A phenylalanine on a helix sits at the heart of our site, with leucines and charged residues around it. It belongs to an arthropod protein, sister chromatid cohesion protein PDS5 homolog A-A-like.

Here is the target, possibly a single domain: MGRGDNLTILYPSGCREITEDLSPDELIRRLKTLAHTLQSMGQDDEAYKEYIPLAMHIADEFFLSYSSRDVQLLIACCIADVLRVYAPDAPYKDPQQVKNLFLFLIRQLGGLKDPKDPAFKRYFYLLENLAYVKSFNMCFELEDSQEMCRHPRALHSGGARHL

And here is our starting antibody Fv: VH: EVQLVESGGGLVQPDGSLRLSCAVSGYNSGLVIIYNWIRQTPGKGLEWVASVLLDISKAYNPSVKGRITISRDGSKNTFYLQMNSLRAEDTAVYYCAKWVTGLGAIKIAVWGQGTLVTVSS VL: DIQLTQSPSSLSASVGDRVTITCRASKSVSFFGTSKLNWYQQKPGRAPKLLIYAASKLQSGVPSRFSGSGSGTDFTLTISSLQPEDFATYYCQQNDAPPYTFGQGTKVEIK

Predicted starting complex, target first:
């Protein structure tokens, strides 16, 4: 397990390396494969521990701030799968990073406002994973995190008390 | 054990209005839940009418757009179907249904017993 | 819109027979390797009951003689040994994209 997320990043079988120098199209292709693979993972006792460096890598600001909406959504889906697999624990320990990740994920849920969006089912998948991990490990690690998890501002910019 | 009970059906004149209610009892918390209205014409198939997710994401069958509104009162475990400008083709048994979803699948689907809406001239 | 077409529209079979019902989607209903295709049983005067979800996963409490298979656009419900209580109409349904749609139904009659 070690302290190193920077020596070697291990990828699941069938997944290619995610790097900053990829074209947007190639990045999307590789992220789709990674998202599909992470979706199939359960909470096996040892397998997910090998991917902590990958979990830290895909949460890098480069990817969270990527200009492409499709890249951001795929990154969000991957992060949500990581959170599901690691629950009730989490690989992300820094409180500021955890807050920033939740805000990033909540912003992505804005796509649920339009059921006709071609990406709607990816936004819905993101919601399903976040609901699974609304357990105490993410919600209790942030100040007011339970309220934030229940009232995603991106979904309710005009709504009052629905949530 | 989850149960759904529809109410509010009945006979209504063309161009009239009717509000259906679905009371939900029993609960599976912590999962993504979609509340639905699905109708069935006597002797014909099933047609999805409307869904609500998180009180803010609503979807409608194009066949009913503009005349029908789904809503939910989260504090009362009840959701509604407001039907306006009713037509003969809206005559059907209306079911409320709760879908509990996870990882892309409907893991639980619970239906009420249905309420008949008859639109007659 | 995703249209679902079932075949046959009706059938008659004897107790103990193997029954196969097909459902074809006009577009793939797969997302991240999950087929969002479900099967319901409806008896006269009753609400539909979920039998199979995600194409092949058996709902709790449903007898093991029911099974589902398929992926992409082609799906099958199988009853391995038909029982008298299996007289019903069977519907496939997709939950991949709104408008969520149902097949037209297959009526199974016991001889």
């Amino acid at each position: 397990m070690g302290r190193g997320d920077n020596l070697t990043i291990l990828y699941p079988s069938g997944c290619r390396e995610i790097t900053e120098d990829l074209s947007p199209d190639e990045l999307i292709r590789r992220l789709k494969t990674l998202a599909h693979t992470l979706q199939s993972m359960g909470q096996d006792d040892e397998a997910y521990k090998e991917y902590i460096p990958l979990a830290m890598h895909i949460a890098d600001e480069f990817f969270l701030s990527y200009s492409s909406r499709d890249v951001q959504l795929l990154i969000a889906c991957c992060i949500a799968d990581v959170l599901r697999v690691y629950a009730p624990d989490a690989p992300y320990k820094d409180p500021q990073q955890v807050k920033n990740l939740f805000l990033f994920l909540i912003r992505q849920l804005g796509g649920l406002k339009d059921p006709k969006d071609p990406a709607f089912k990816r936004y819905f998948y993101l919601l399903e994973n976040l609901a699974y991990v609304k357990s105490f490990n993410m919600c209790f690690e942030l100040e007011d995190s339970q309220e934030m998890c229940r009232h995603p501002r991106a979904l309710h910019s005009g709504g009052a008390r629905h949530l | 054990e989850v149960q759904l009970v529809e109410s509010g059906g009945g006979l209504v004149q063309p161009d009239g209005s009717l509000r259906l209610s679905c009371a939900v009892s029993g609960y599976n918390s912590g999962l993504v839940i979609i509340y639905n209205w699905i109708r069935q014409t006597p002797g014909k198939g099933l047609e999805w009418v409307a869904s609500v997710l998180l009180d803010i994401s609503k979807a409608y069958n194009p066949s009913v757009k503009g005349r029908i509104t789904i809503s939910r009162d989260g504090s009362k475990n009840t959701f509604y179907l407001q039907m306006n400008s009713l037509r003969a083709e809206d005559t059907a048994v209306y079911y409320c249904a709760k879908w509990v979803t996870g990882l892309g699948a409907i893991k639980i689907a619970v239906w009420g017993q249905g309420t008949l809406v008859t639109v007659s001239s | 819109d995703i249209q679902l077409t079932q075949s046959p529209s009706s059938l008659s079979a004897s107790v103990g027979d193997r029954v196969t019902i097909t459902c074809r989607a006009s577009k793939s209903v797969s997302f991240f390797g999950t087929s969002k295709l479900n099967w319901y049983q409806q008896k006269p005067g009753r609400a539909p009951k979920l039998l199979i979800y995600a194409a092949s996963k058996l709902q709790s409490g449903v007898p093991s003689r029911f099974s589902g298979s398929g992926s992409g656009t082609d799906f099958t419900l199988t009853i391995s040994s038909l029982q008298p209580e299996d007289f019903a109409t069977y519907y496939c349904q997709q939950n991949d994209a709104p408008p969520y749609t149902f097949g037209q139904g297959t009526k199974v009659e016991i001889k």

The structures are computed rather than measured, so read every effect on binding as a prediction. Numbering runs sequentially along each chain. Antibody residues are marked heavy-chain or light-chain, and unmarked residues are the target's.

At the start, heavy-chain V32, I34 and L53 surround that phenylalanine, F124. CDR-H3 hydrogen-bonds to E128, light-chain F31 and F32 lie against R122 and Y125, and light-chain D96 forms a salt bridge with K121. We compare each trial with the best design so far, the reference.

Trial 1 edits heavy-chain CDR-H2: L to F at position 54 and S to G at position 57. The modelled interface deteriorates. The leucine has no stable contact, but the serine hydrogen-bonds to the L112 backbone. Losing its hydroxyl may matter, though the variant gives no reliable pose to check.

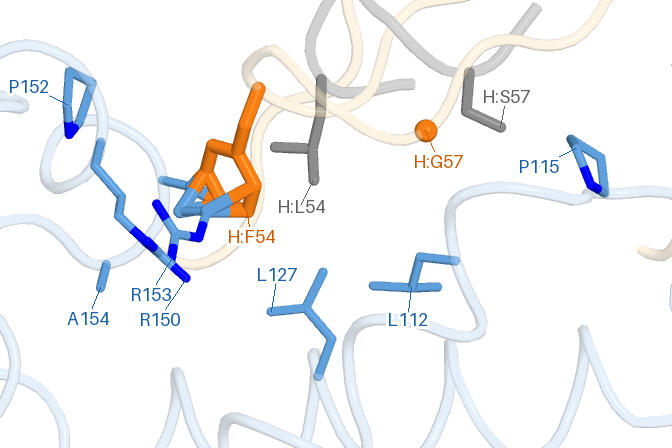
Heavy-chain L to F at position 54 and S to G at position 57, old side chains gray and new orange, with target residues including L112 and L127 blue. Each close-up shows one of several predicted models, with close polar atoms joined by dashes; the text goes by what most predictions agree on, which may be fewer bonds.

Trial 2 takes heavy-chain L to V at position 53 and S to K at position 57. Again the modelled interface deteriorates. The original leucine touches L112, F124 and L127, a span valine may be too short for. Without a dependable pose, we cannot blame either edit.

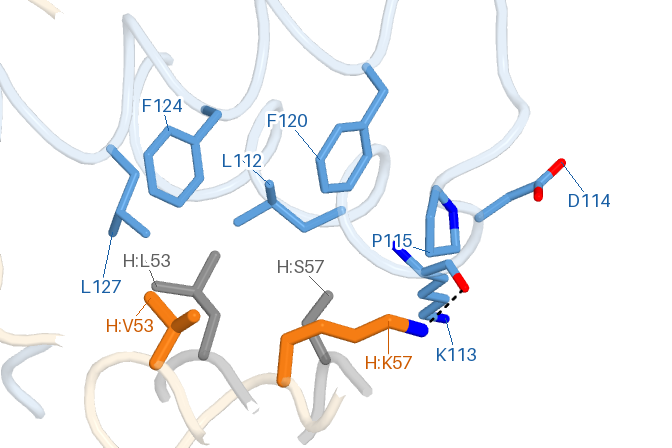
Heavy-chain L to V at position 53 and S to K at position 57, near L112, F124 and L127.

In trial 3, light-chain F to Y at position 32 comes with A to D at position 97, and the modelled interface improves. The CDR-L1 tyrosine keeps Q39 and Y125, reaches H36 and hydrogen-bonds to R122, plausibly through its added hydroxyl. The CDR-L3 aspartate meets K121, and a shifted pose lets heavy-chain Y27 bond to E141. Either edit could be responsible, and both enter the reference.

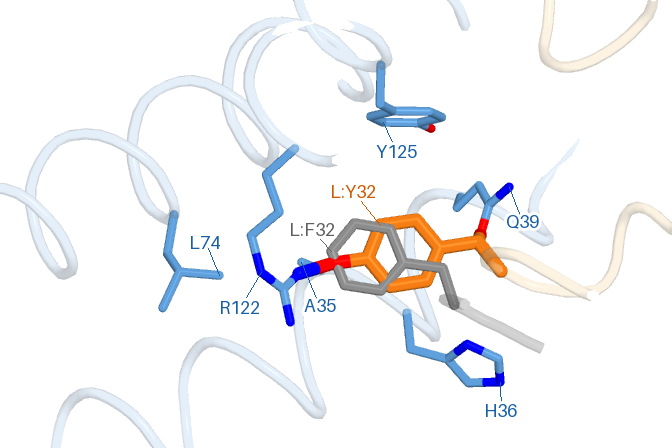
Light-chain F to Y at position 32, with H36, Q39, R122 and Y125.

Trial 4 pairs heavy-chain I to F at position 34 with light-chain D to E at position 97. The modelled interface holds about level, so neither is kept. The CDR-H1 ring touches F124 as isoleucine does, while the glutamate only grazes K121. Extra size seems to buy little.

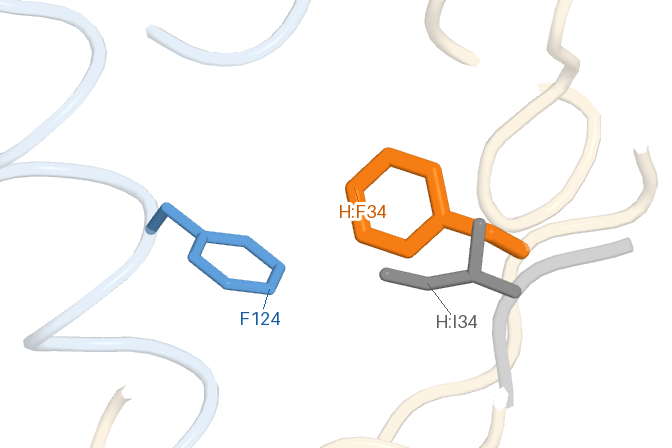
Heavy-chain I to F at position 34, beside F124.

With trial 5, heavy-chain L to M at position 54, the modelled interface improves, and methionine joins the reference. The leucine by now rests on L127, whereas methionine has no lasting partner. The pose shifts, bringing heavy-chain S57 against K113 and light-chain D96 more snugly against K121, while the E141 bond goes. The benefit is presumably indirect.

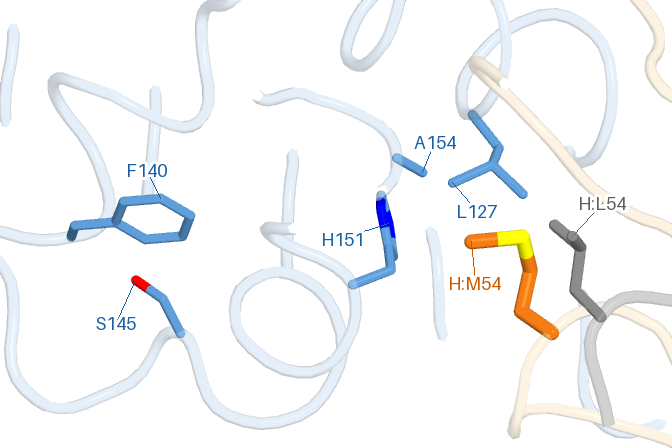
Heavy-chain L to M at position 54, with L127, F140 and H151.

Trial 6 changes light-chain Y to N at position 32 and D to L at position 96. Here the modelled interface deteriorates. Asparagine bonds to Q39 but gives up H36, R122 and Y125. Leucine still touches K121 but cannot pair with its charge. Either loss could be costly.

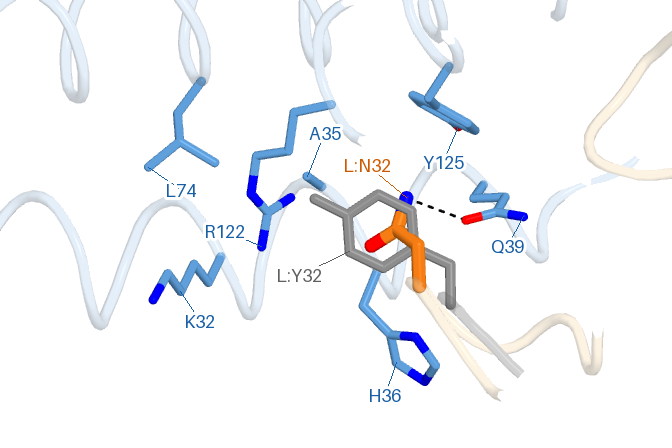
Light-chain Y to N at position 32, among H36, Q39, R122 and Y125.

Trial 7 is heavy-chain I to S at position 33, in CDR-H1, and the modelled interface deteriorates. Neither side chain holds the target, so direct contacts offer no explanation. The pose does move, drawing light-chain Y32 off H36.

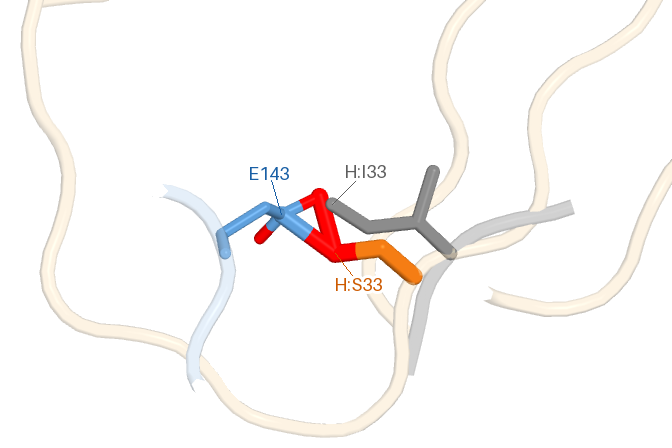
Heavy-chain I to S at position 33, with E143.

Trial 8 combines heavy-chain D to G at position 55 with light-chain D to Y at position 96. The pair makes the modelled interface deteriorate. The CDR-H2 aspartate's salt bridge to R150 disappears, and tyrosine merely leans on K121. Light-chain D97 takes over the bridge to that lysine, apparently without making up the difference.

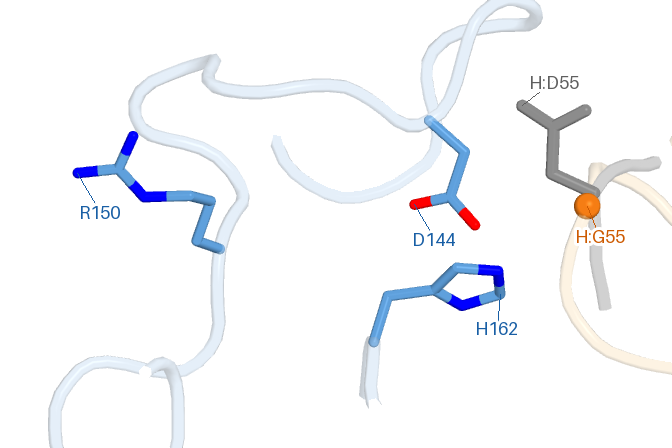
Heavy-chain D to G at position 55, with D144, R150 and H162.

For trial 9 we have heavy-chain L to M at position 53 and M to S at position 54. The modelled interface deteriorates. The new methionine trades L112, F124 and L127 for F120, and the serine just brushes L127 and R161. Leucine's branched shape may fit this hydrophobic patch better.

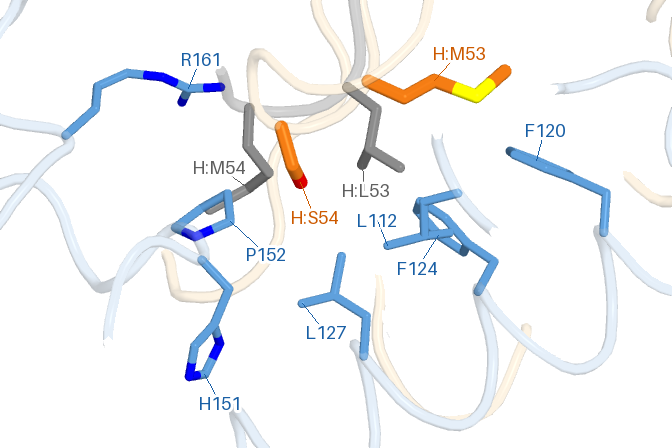
Heavy-chain L to M at position 53 and M to S at position 54, near F120, F124 and L127.

Trial 10 brings light-chain Y to D at position 32 and D to W at position 96. The modelled interface deteriorates sharply, and no trustworthy pose emerges. Removing both the ring against Y125 and the charge facing K121 is a plausible cause.

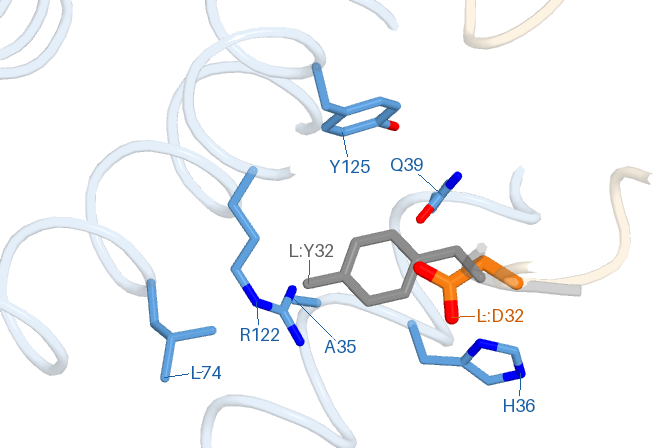
Light-chain Y to D at position 32, with H36, R122 and Y125.

Trial 11 repeats light-chain Y to D at position 32, now with heavy-chain Y to L at position 27. The modelled interface deteriorates here too. Heavy-chain position 27 has no settled contact either way. The aspartate gains a salt bridge to R122 and a backbone hydrogen bond with H36, but these seem a poor exchange for the ring's packing.

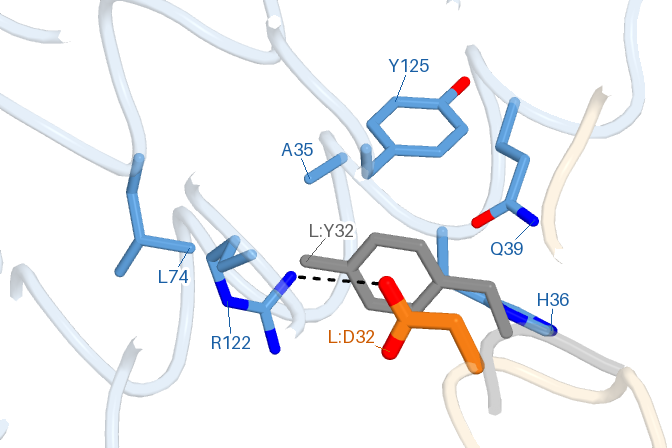
Light-chain Y to D at position 32, beside H36, Q39 and R122.

What about trial 12, light-chain D to E at position 96? The modelled interface deteriorates. The K121 salt bridge survives, and light-chain D97 also pairs with that lysine, but glutamate loses the close packing there and heavy-chain A59 leaves P115. Length appears to matter as well as charge.

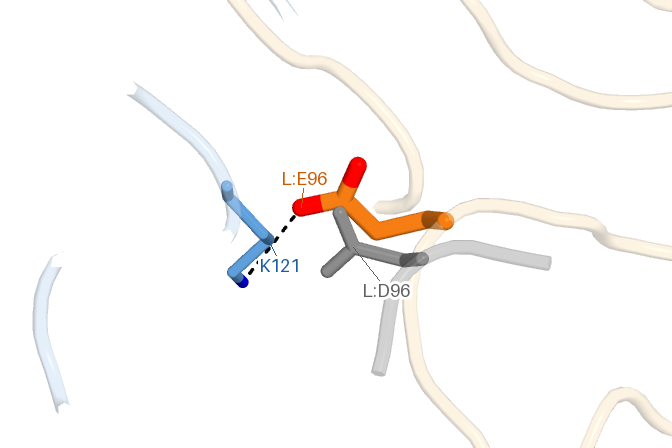
Light-chain D to E at position 96, with K121.

Under trial 13, heavy-chain S to N at position 29 and S to Y at position 57, the modelled interface deteriorates severely. The first position has no steady partner before or after. At the second, tyrosine rests on L112 but forfeits serine's bond to that backbone, along with K113 and P115. This spot probably suits something small and polar.

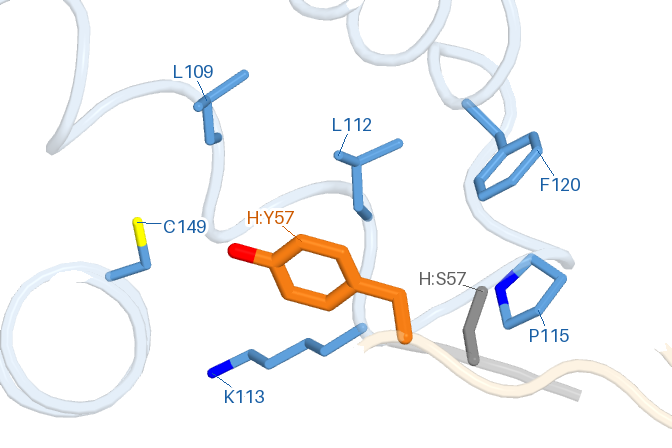
Heavy-chain S to Y at position 57, with L112, K113 and P115.

Trial 14 makes heavy-chain L to V at position 53 and G to R at position 102, and the modelled interface deteriorates. Valine keeps F124 but loses L112 and L127. In CDR-H3, arginine finds Y132 while the backbone bond to E128 goes. Both edits may contribute.

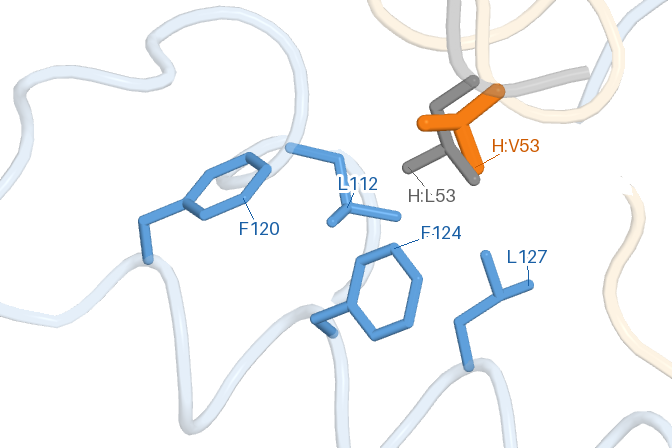
Heavy-chain L to V at position 53, with L112, F120, F124 and L127.

Trial 15 couples heavy-chain G to L at position 104 with light-chain P to Y at position 98. The modelled interface improves, and both carry forward. Leucine preserves the backbone bond to E128 and covers Y125, which light-chain F31 releases. Tyrosine reaches P115 and F120, where proline has no regular contact. Together they likely bury more hydrophobic surface.

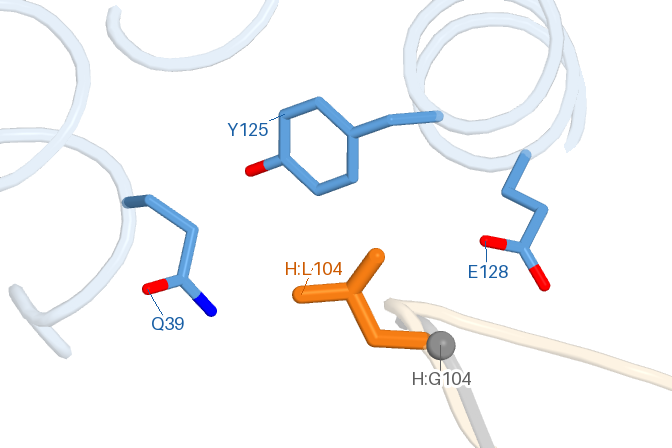
Heavy-chain G to L at position 104, with Q39, Y125 and E128.

In trial 16, heavy-chain A to R at position 105, the modelled interface deteriorates. Alanine skims E128, yet arginine forms no salt bridge there, nor any stable contact. Its bulk may be what shifts the pose, parting heavy-chain G102 from E128, heavy-chain L103 from R84 and light-chain Y98 from F120.

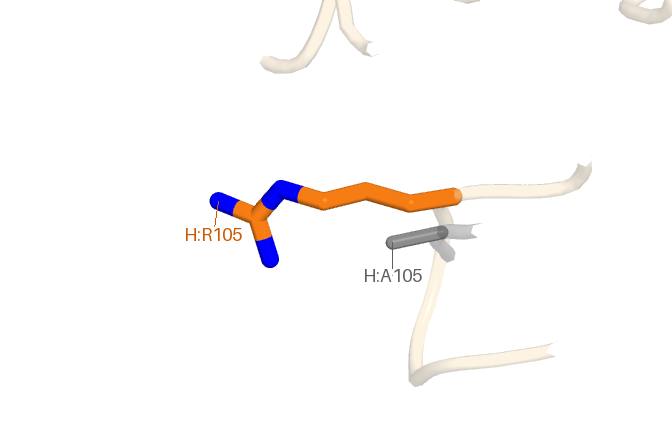
Heavy-chain A to R at position 105, with no target residue near enough to draw.

Trial 17 revisits heavy-chain I to S at position 33, adding I to Q at position 108. The modelled interface is essentially unchanged, and the reference stands. Neither position engages the target. Heavy-chain L103 gains E128 and Y132, perhaps offsetting the lost bond from heavy-chain G102 to E128.

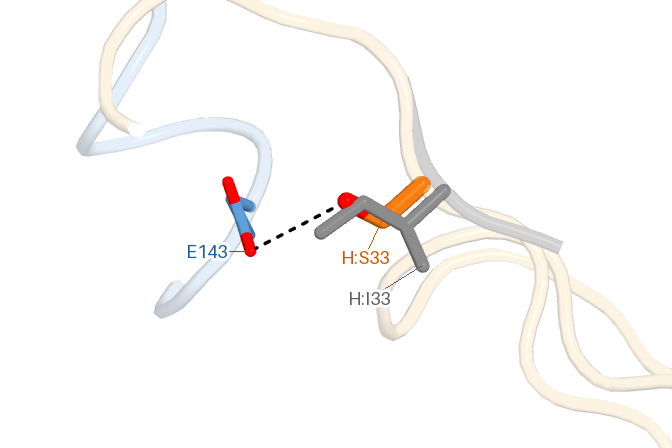
Heavy-chain I to S at position 33, shown with E143.

The best design therefore comes from trial 15, carrying heavy-chain M54 and L104 and light-chain Y32, D97 and Y98. Its modelled interface improves greatly on the start, though confidence in that interface is moderate.

Here is its sequence: VH: EVQLVESGGGLVQPDGSLRLSCAVSGYNSGLVIIYNWIRQTPGKGLEWVASVLMDISKAYNPSVKGRITISRDGSKNTFYLQMNSLRAEDTAVYYCAKWVTGLLAIKIAVWGQGTLVTVSS VL: DIQLTQSPSSLSASVGDRVTITCRASKSVSFYGTSKLNWYQQKPGRAPKLLIYAASKLQSGVPSRFSGSGSGTDFTLTISSLQPEDFATYYCQQNDDYPYTFGQGTKVEIK

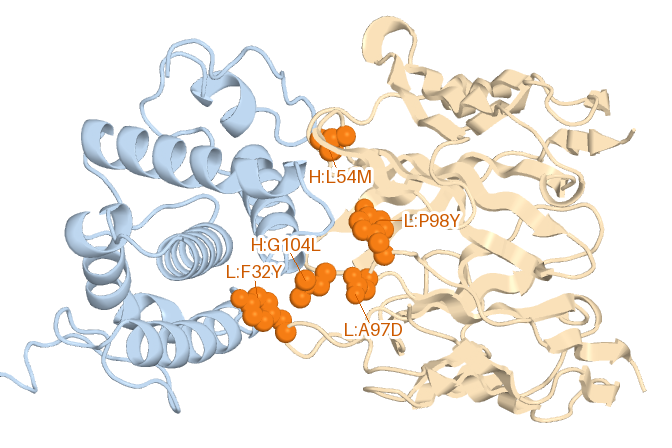
The final complex, target pale blue and binder pale orange, with side chains that differ from the start as orange spheres.

So what does this target want? The predictions favor hydrophobic cover for F124 and L127 from heavy-chain V32, I34 and L53, and hydrogen bonds to E128 from heavy-chain T101 and the CDR-H3 backbone. Around that core, they favor a small hydrogen-bonding serine at heavy-chain 57, tyrosine at light-chain 32 for R122 and Y125, and a short acid at light-chain 96 for K121. Leucine at heavy-chain 104 and tyrosine at light-chain 98 are favored as a pair, and methionine at heavy-chain 54 seems to help indirectly.

The predictions discourage lengthening light-chain D96, arginine at heavy-chain 105 and serine alone at heavy-chain 33. Less certainly, since those edits come in pairs, they also discourage replacing heavy-chain L53, enlarging heavy-chain S57, or removing the ring at light-chain 32 or the charge at light-chain 96.